# Reading an antibody interface with ThiS, edit by edit

The starting design is an antibody Fv that sits against a helix, a strand and nearby loops of the thiamine biosynthesis protein ThiS from Bacteroidota. All structures and binding effects here are a prediction model's presumably sensible guesses, not measurements.

Target: MTITLKYFGLIADITNTNEELYSLEKSDFTTNDLIKELNKRYIGLQNISFAIAVNKSITTTAINLNNNDIIALLPPFAGG

Starting design: VH: QITLKESGPTLVKPTQTLTLTCTFSGFPLNKIGMVVSWIRQPPGKALEWLASINGRDIKSYNPSLKSRLTVTKDTSKNQVVLTMTNMDPVDTATYYCARERGNGIAYWGQGTLVTVSS VL: DIQMTQSPSSLSTSVGDRVTITCRASQDVDRYVAWYQQKPGKAPKLLIYDANNLPSGVASRFSGSGSGTDFTFTISSLQPEDVATYFCQQDLEYPYTFGQGTKLEIK

Co-folded model of the target and the binder:
């Protein structure tokens, strides 16, 4: 499974990129699993509250991710 | 089929630098989610995570050993290399390279025992 | 660092018995605990991930439960081939940390 990660605001400063592909082998991968993995890779994210949007829809609960999903990480005061 | 294999010296003298090579196959180490880790186990003791490197060359080290560890990769050879400086008899352990599966460490090399003795 | 404390350190029991091993994390690790089986001279084998999920090919007599700080690994009916050392591990964050192990024997 491959998903697209898009990083906004100060999150992009921590990741040093606005976008990247994430490839994984787990068949039941959720948004909570993604946050856990990103926190391991980008240590600065552990101290930041951010929102997750899946295919332009903001989610507050863990949902399953599908191949080619677009996941946006949004700072808590994104504006607009 | 995913495989990993450790290679390097089995006997090292105190103060010397250990260099271990992990040769892997069955997956590319060129993406963020592809992670190879080094883990050691002293005889009869708990496993200790040492370092990890992913396909984007992001490296993580055990803080208690960070000053002694370097991990690198050569994707053209399907290899990950661990260097550990200033070896001591307490560093005698079986050293494993392993691949993470997103959740849990599912693929392990056979391990190589490294003895540190004068 | 998150400390993982296993209990008991060793266990001797009979074929067919139910085996229970516990692991306590020093802080909340959600459900991100894995369990490994290791036989002498062999690399660890992943048996449980995310507290209660079995990878493909792992026998159904193995199970796990728990969340937060308290986790349990169970063998429902001990088989002779289950003689091994068992480890818990948190994979919430680096450094990954492992329990000290439980040596399981048949009396």
């Amino acid at each position: 499974m491959t998903i697209t990660l898009k990083y906004f605001g100060l999150i992009a400063d921590i990741t040093n990129t606005n976008e990247e592909l994430y490839s994984l082998e787990k068949s039941d991968f959720t948004t909570n699993d993604l946050i856990k993995e990103l926190n391991k890779r980008y240590i600065g994210l552990q101290n930041i509250s951010f929102a997750i949007a899946v295919n332009k829809s903001i989610t507050t609960t863990a949902i399953n991710l599908n191949n080619n999903d677009i996941i946006a990480l949004l700072p808590p005061f994104a504006g607009g | 089929q995913i495989t990993l294999k450790e290679s390097g010296p089995t006997l090292v003298k105190p103060t010397q630098t250990l260099t271990l090579t992990c040769t892997f196959s069955g997956f590319p180490l060129n993406k963020i989610g592809m992670v190879v880790s080094w883990i050691r186990q002293p005889p009869g003791k708990a496993l200790e995570w040492l370092a990890s490197i992913n396909g984007r060359d992001i490296k993580s080290y055990n803080p208690s050993l960070k000053s002694r560890l370097t991990v690198t990769k050569d994707t053209s050879k399907n290899q990950v290399v661990l260097t550990m400086t200033n070896m001591d008899p307490v560093d005698t352990a079986t050293y494993y390279c392993a691949r993470e599966r997103g959740n849990g460490i599912a693929y392990w090399g056979q391990g190589t025992l490294v003895t540190v003795s004068s | 660092d998150i400390q993982m404390t296993q209990s008991p350190s060793s266990l001797s029991t009979s074929v067919g018995d139910r085996v229970t091993i516990t692991c306590r994390a020093s802080q909340d690790v959600d459900r991100y605990v894995a369990w490994y089986q290791q036989k002498p001279g062999k690399a660890p084998k992943l048996l449980i991930y995310d507290a209660n999920n079995l990878p493909s090919g792992v026998a159904s007599r193995f199970s796990g439960s728990g969340s937060g700080t308290d986790f349990t690994f169970t063998i429902s009916s001990l088989q002779p081939e289950d003689v091994a050392t068992y480890f818990c591990q948190q994979d919430l964050e680096y450094p990954y940390t492992f329990g000290q192990g439980t040596k399981l024997e048949i009396k």

Antibody residues are marked HC (heavy chain) or LC (light chain) and numbered sequentially along each chain. Unmarked residues belong to the target.

HC Ile32 and HC Ile58 rest against Arg41 and Tyr42, while HC Arg56 and HC Arg99 pair with Glu20 and Glu25. The light chain meets Lys26, Lys36 and Lys40 with tyrosines and aspartates. Each variant is made from the best design so far, called the parent.

## The heavy-chain loops

What does HC Arg56Ser/Ile58Trp do? In CDR-H2, the arginine forms a salt bridge with Glu20, and the isoleucine touches Arg41 and Tyr42.

Prediction: Computed binding goes down, and the variant has no reliable pose. Losing a charge pair or adding bulk could each be responsible.

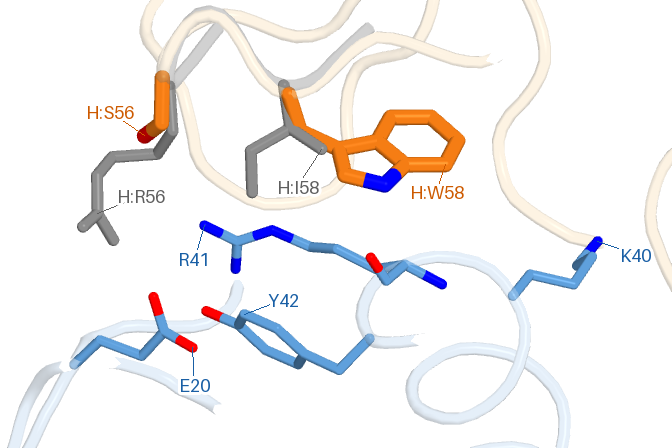
HC Arg56Ser/Ile58Trp overlaid on the parent's pose near Glu20, Arg41 and Tyr42, with old side chains gray, new ones orange and target residues blue. Dashes in these pictures mark polar contacts in a single prediction; a bond that most other predictions lack is treated as absent in the text.

How does HC Gly33Ser fare? This CDR-H1 glycine only grazes Tyr22 and Ser23.

Prediction: The variant is a better predicted binder and becomes the parent. Serine lies against Tyr22 and hydrogen-bonds to the Ser23 backbone, probably securing the loop to the strand. Elsewhere, LC Asp91 gains a salt bridge with Lys40, though it also nears the like-charged Glu37.

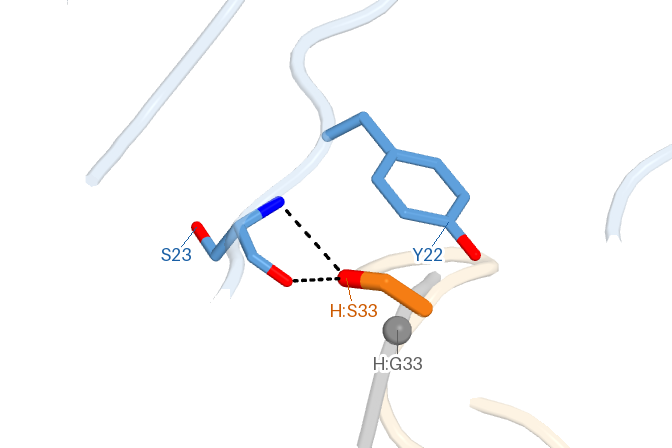
HC Gly33Ser beside Tyr22 and Ser23.

What about HC Asn103Lys, in CDR-H3? The asparagine leans on Lys26 and hydrogen-bonds to it.

Prediction: The edit is predicted to be damaging, with no dependable pose. It may replace a hydrogen bond with repulsion between two lysines.

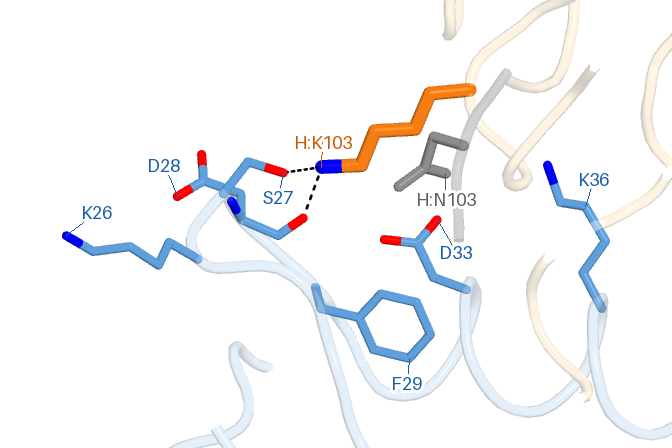
HC Asn103Lys near Lys26, Asp28, Phe29 and Asp33.

## Along the target helix

What happens with LC Tyr32Trp? This CDR-L1 tyrosine hydrogen-bonds to Asp33 and lies against Lys36.

Prediction: Computed binding goes down sharply, and the antibody cannot be placed with confidence. Tryptophan lacks the hydroxyl, and its larger ring may not fit.

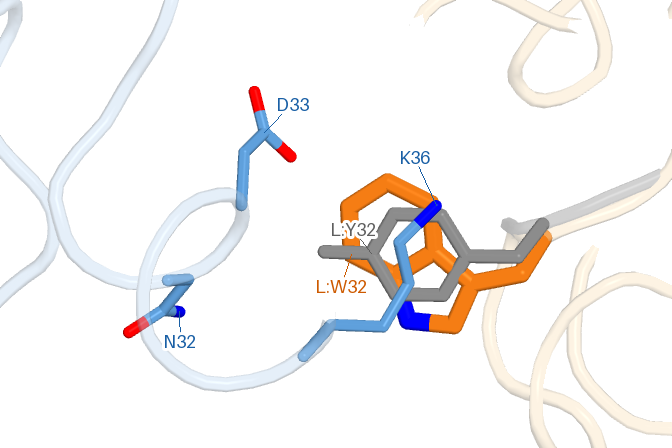
LC Tyr32Trp overlaid on the parent's pose beside Asn32, Asp33 and Lys36.

How does HC Gly102Leu/LC Arg31Gln compare? The CDR-H3 glycine brushes Lys36 and Glu37, while the CDR-L1 arginine forms a salt bridge with Asp33.

Prediction: This is a poorer predicted binder. Leucine packs against Phe29 and Glu37, and its backbone hydrogen-bonds to Lys36, but glutamine hardly reaches Asp33. The lost salt bridge may outweigh the added packing, though neither edit is tested alone.

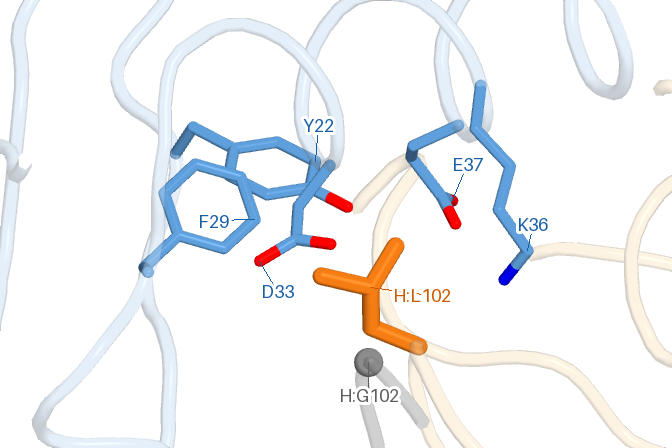
HC Gly102Leu among Phe29, Lys36 and Glu37.

What follows from LC Asp50Tyr? This CDR-L2 aspartate pairs with Lys26 but sits near another acid, Asp33.

Prediction: The edit is predicted to be severely damaging, and no convincing pose emerges. An aromatic ring may simply be too large here.

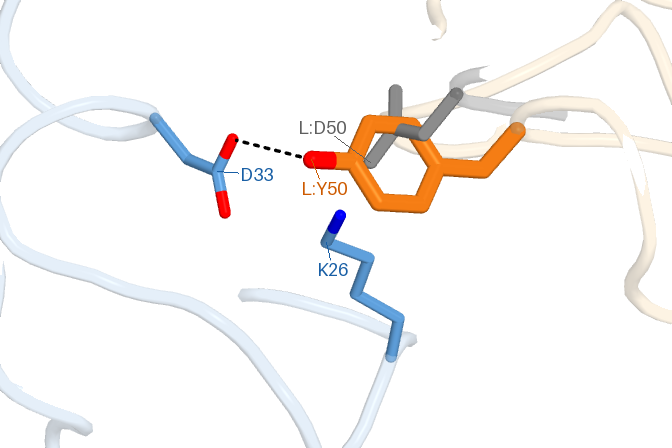
LC Asp50Tyr with Lys26 and Asp33.

And HC Val35Asp/LC Leu92Asp? The CDR-H1 valine rests on Arg41, and the CDR-L3 leucine skims Lys36 and Lys40.

Prediction: The variant is a far poorer predicted binder, with an uncertain pose. Despite the positive charges nearby, stripping water from either new carboxylate could cost more than pairing returns.

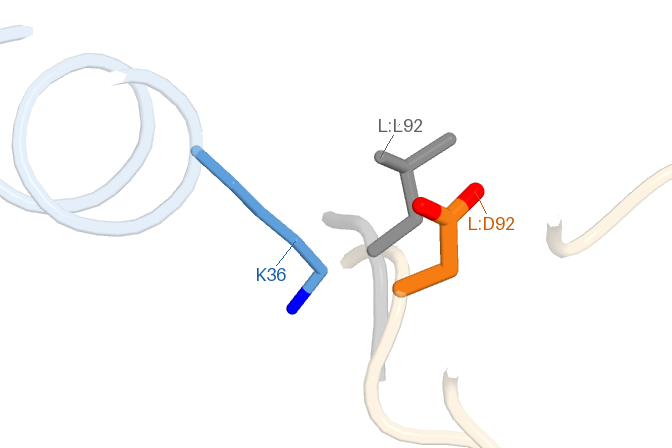
LC Leu92Asp beside Lys36.

## Beside the target strand

What does HC Ser33Met/LC Leu92Val change? The serine contacts Tyr22 and the Ser23 backbone, while the leucine lightly touches Lys36 and Lys40.

Prediction: Computed binding goes down. Methionine reaches Tyr22 and Glu37, and valine meets Lys36, but the Ser23 hydrogen bond disappears, as does the packing of HC Val35 on Arg41. A longer side chain may displace CDR-H1, although the light-chain edit could also contribute.

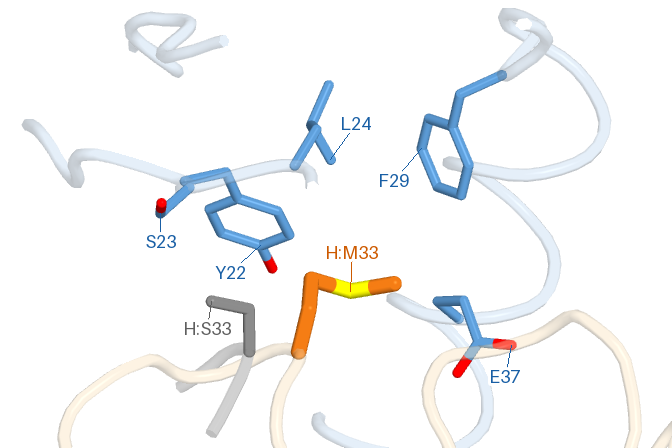
HC Ser33Met near Tyr22, Ser23 and Glu37.

Where does HC Lys31Ser lead? This CDR-H1 lysine lies against Leu21.

Prediction: The edit is predicted to be advantageous and is carried forward. Serine scarcely contacts Leu21, but HC Ser33 now packs against Ser23, and HC Glu100 no longer sits close to Glu37. The benefit therefore seems indirect.

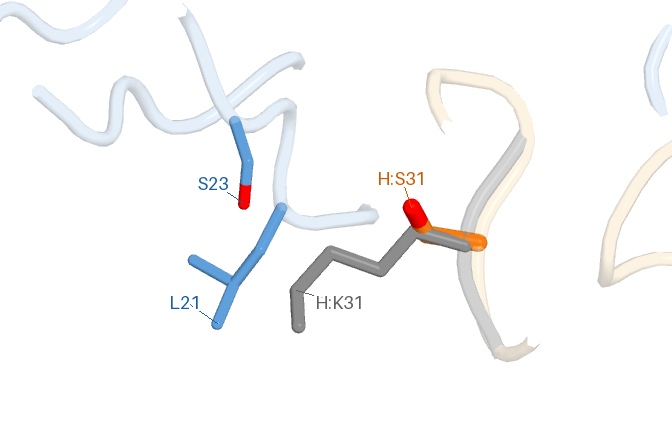
HC Lys31Ser with Leu21 and Ser23.

## Around Lys26, Asp28 and Asp33

What is the effect of LC Arg31Lys/Asn53Lys? The arginine pairs with Asp33, and the CDR-L2 asparagine hydrogen-bonds to Asp28.

Prediction: Computed binding goes up, giving a new parent. LC Lys31 keeps the Asp33 salt bridge, and LC Lys53 adds one with Asp28 despite having Lys26 nearby. That extra pair is a plausible reason, but the edits are not separated.

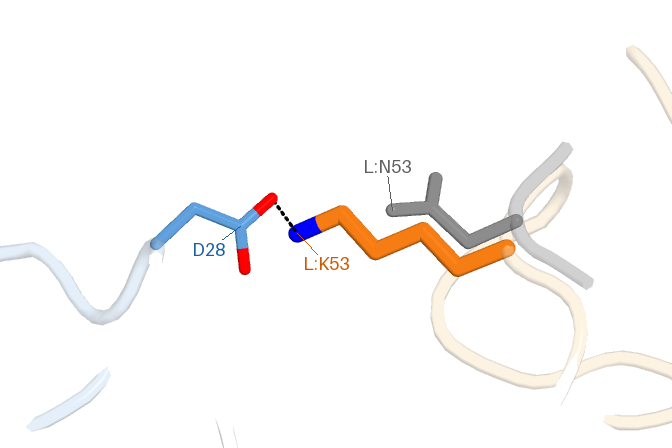
LC Asn53Lys beside Asp28.

How does LC Asp50Asn/Glu93Arg turn out? The aspartate still pairs with Lys26 near Asp33, and the CDR-L3 glutamate just brushes Lys40.

Prediction: The pair is predicted to be tolerated, with little change, so the parent stays. Asparagine only grazes Asp33, as arginine does Lys40. Lost attraction and relieved repulsion may cancel at LC position 50, which suggests that tyrosine's problem there is size.

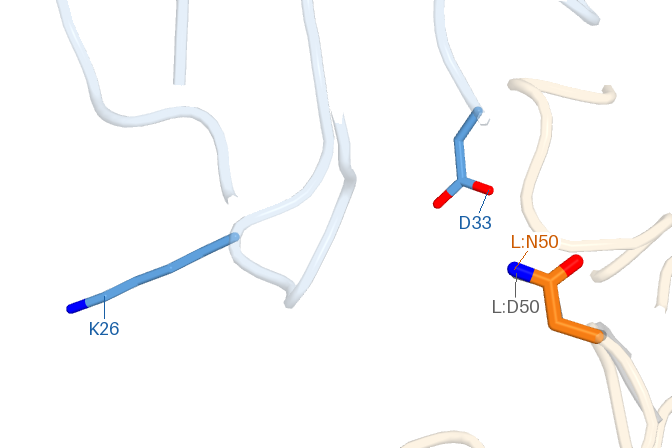
LC Asp50Asn with Lys26 and Asp33.

What does HC Asn103Lys do in the current parent? The asparagine now makes only glancing contact with Glu25 and Lys26.

Prediction: The variant is a better predicted binder and is kept. Lysine lies on Phe29 and forms a salt bridge with Asp33. LC Tyr49 gains a hydrogen bond to Asp28, while LC Asp50 loses its pairing with Lys26. Unlike in the earlier parent, the asparagine has no hydrogen bond to give up, which may explain the reversal.

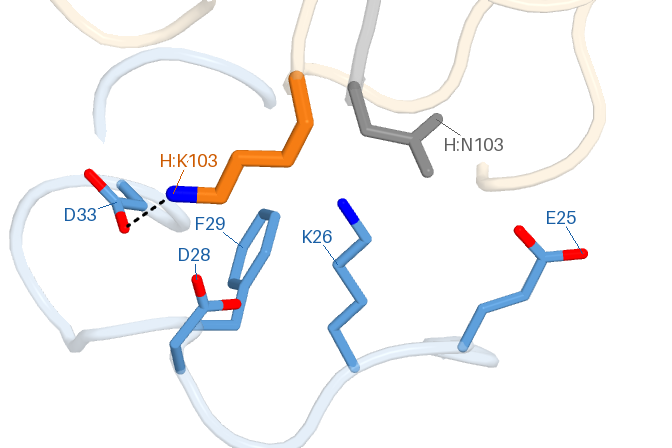
HC Asn103Lys near Glu25, Lys26, Phe29 and Asp33.

What comes of HC Ser31Asn/LC Pro55Glu? The serine hardly meets Leu21, and the CDR-L2 proline has no consistent target contact.

Prediction: Computed binding goes up, and both edits join the parent. Asparagine hydrogen-bonds to Ser23, and glutamate forms a salt bridge with Lys26. HC Arg101 also shifts from Ser23, Leu24 and Glu25 toward Lys26. Either new polar contact could account for the gain.

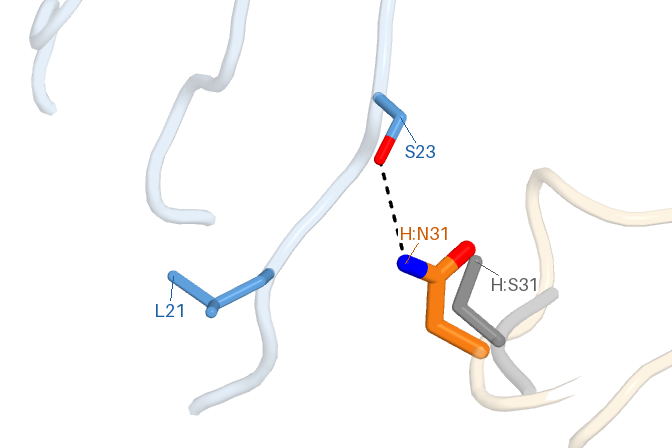
HC Ser31Asn with Leu21 and Ser23.

## Near Glu20 and Glu25

How does HC Ile32Ser behave? This CDR-H1 isoleucine nestles among Glu20, Tyr22, Arg41 and Tyr42, and its backbone hydrogen-bonds to Arg41.

Prediction: Computed binding is about level, and the parent is retained. Serine keeps the backbone bond and hydrogen-bonds to Glu20, which loses its salt bridge with HC Arg56. New hydrogen bonds here and elsewhere may offset the losses.

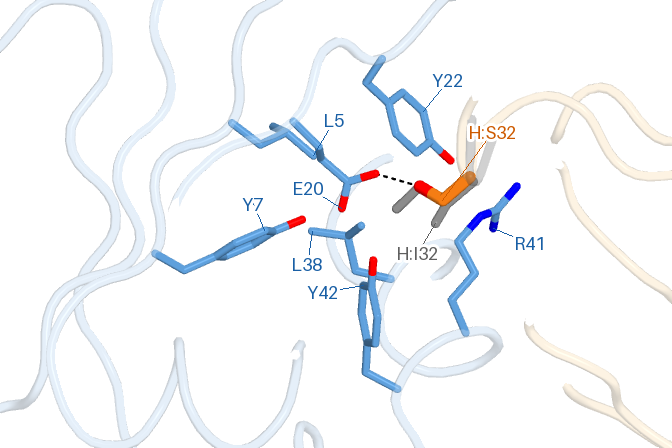
HC Ile32Ser among Glu20, Tyr22, Arg41 and Tyr42.

What about HC Arg99Lys? This CDR-H3 arginine forms a salt bridge with Glu25.

Prediction: The edit is predicted to be tolerated but brings no clear gain and is not kept. Lysine makes the same bridge, so charge probably matters more than shape here.

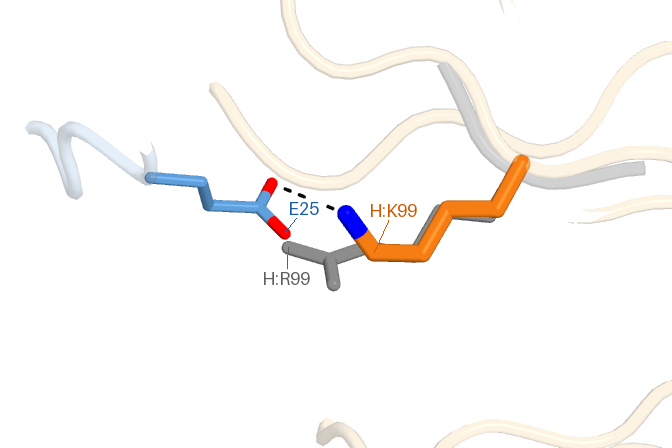
HC Arg99Lys beside Glu25.

## The whole interface

The best design carries HC Lys31Asn/Gly33Ser/Asn103Lys and LC Arg31Lys/Asn53Lys/Pro55Glu. It is a far better predicted binder than the start, with a confidently modelled interface.

Final design: VH: QITLKESGPTLVKPTQTLTLTCTFSGFPLNNISMVVSWIRQPPGKALEWLASINGRDIKSYNPSLKSRLTVTKDTSKNQVVLTMTNMDPVDTATYYCARERGKGIAYWGQGTLVTVSS VL: DIQMTQSPSSLSTSVGDRVTITCRASQDVDKYVAWYQQKPGKAPKLLIYDANKLESGVASRFSGSGSGTDFTFTISSLQPEDVATYFCQQDLEYPYTFGQGTKLEIK

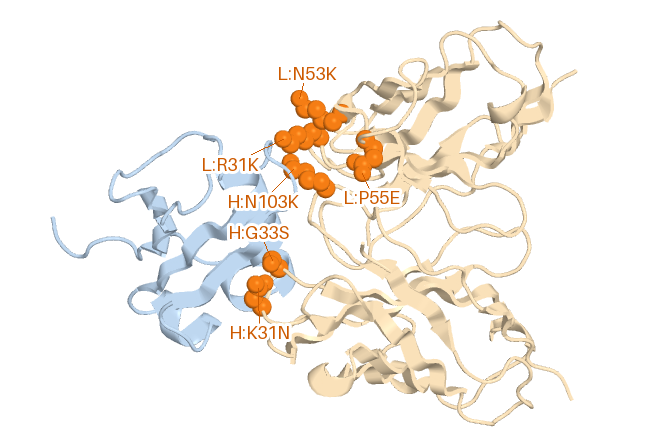
The final complex, with the target pale blue, the antibody pale orange and side chains that differ from the start as orange spheres.

Along the target strand, the predictions favor small hydrogen-bonding residues: HC Asn31 and HC Ser33 both engage Ser23. Between them, HC position 32 accepts isoleucine or serine.

Elsewhere they favor matched charges. HC Arg56 faces Glu20, either arginine or lysine at HC position 99 faces Glu25, and LC Lys31 faces Asp33. HC Lys103 also pairs with Asp33, though its predicted benefit depends on the surrounding edits. The target's Lys26, Lys36 and Lys40 are met by the acids LC Glu55 and LC Asp91, and by tyrosines at LC positions 32, 49, 94 and 96.

The predictions argue against extra bulk at LC positions 32 and 50. Less certainly, because the edits come in pairs, they also disfavor a long side chain at HC position 33, acids in place of HC Val35 and LC Leu92, and giving up the positive charge at HC position 56 or LC position 31.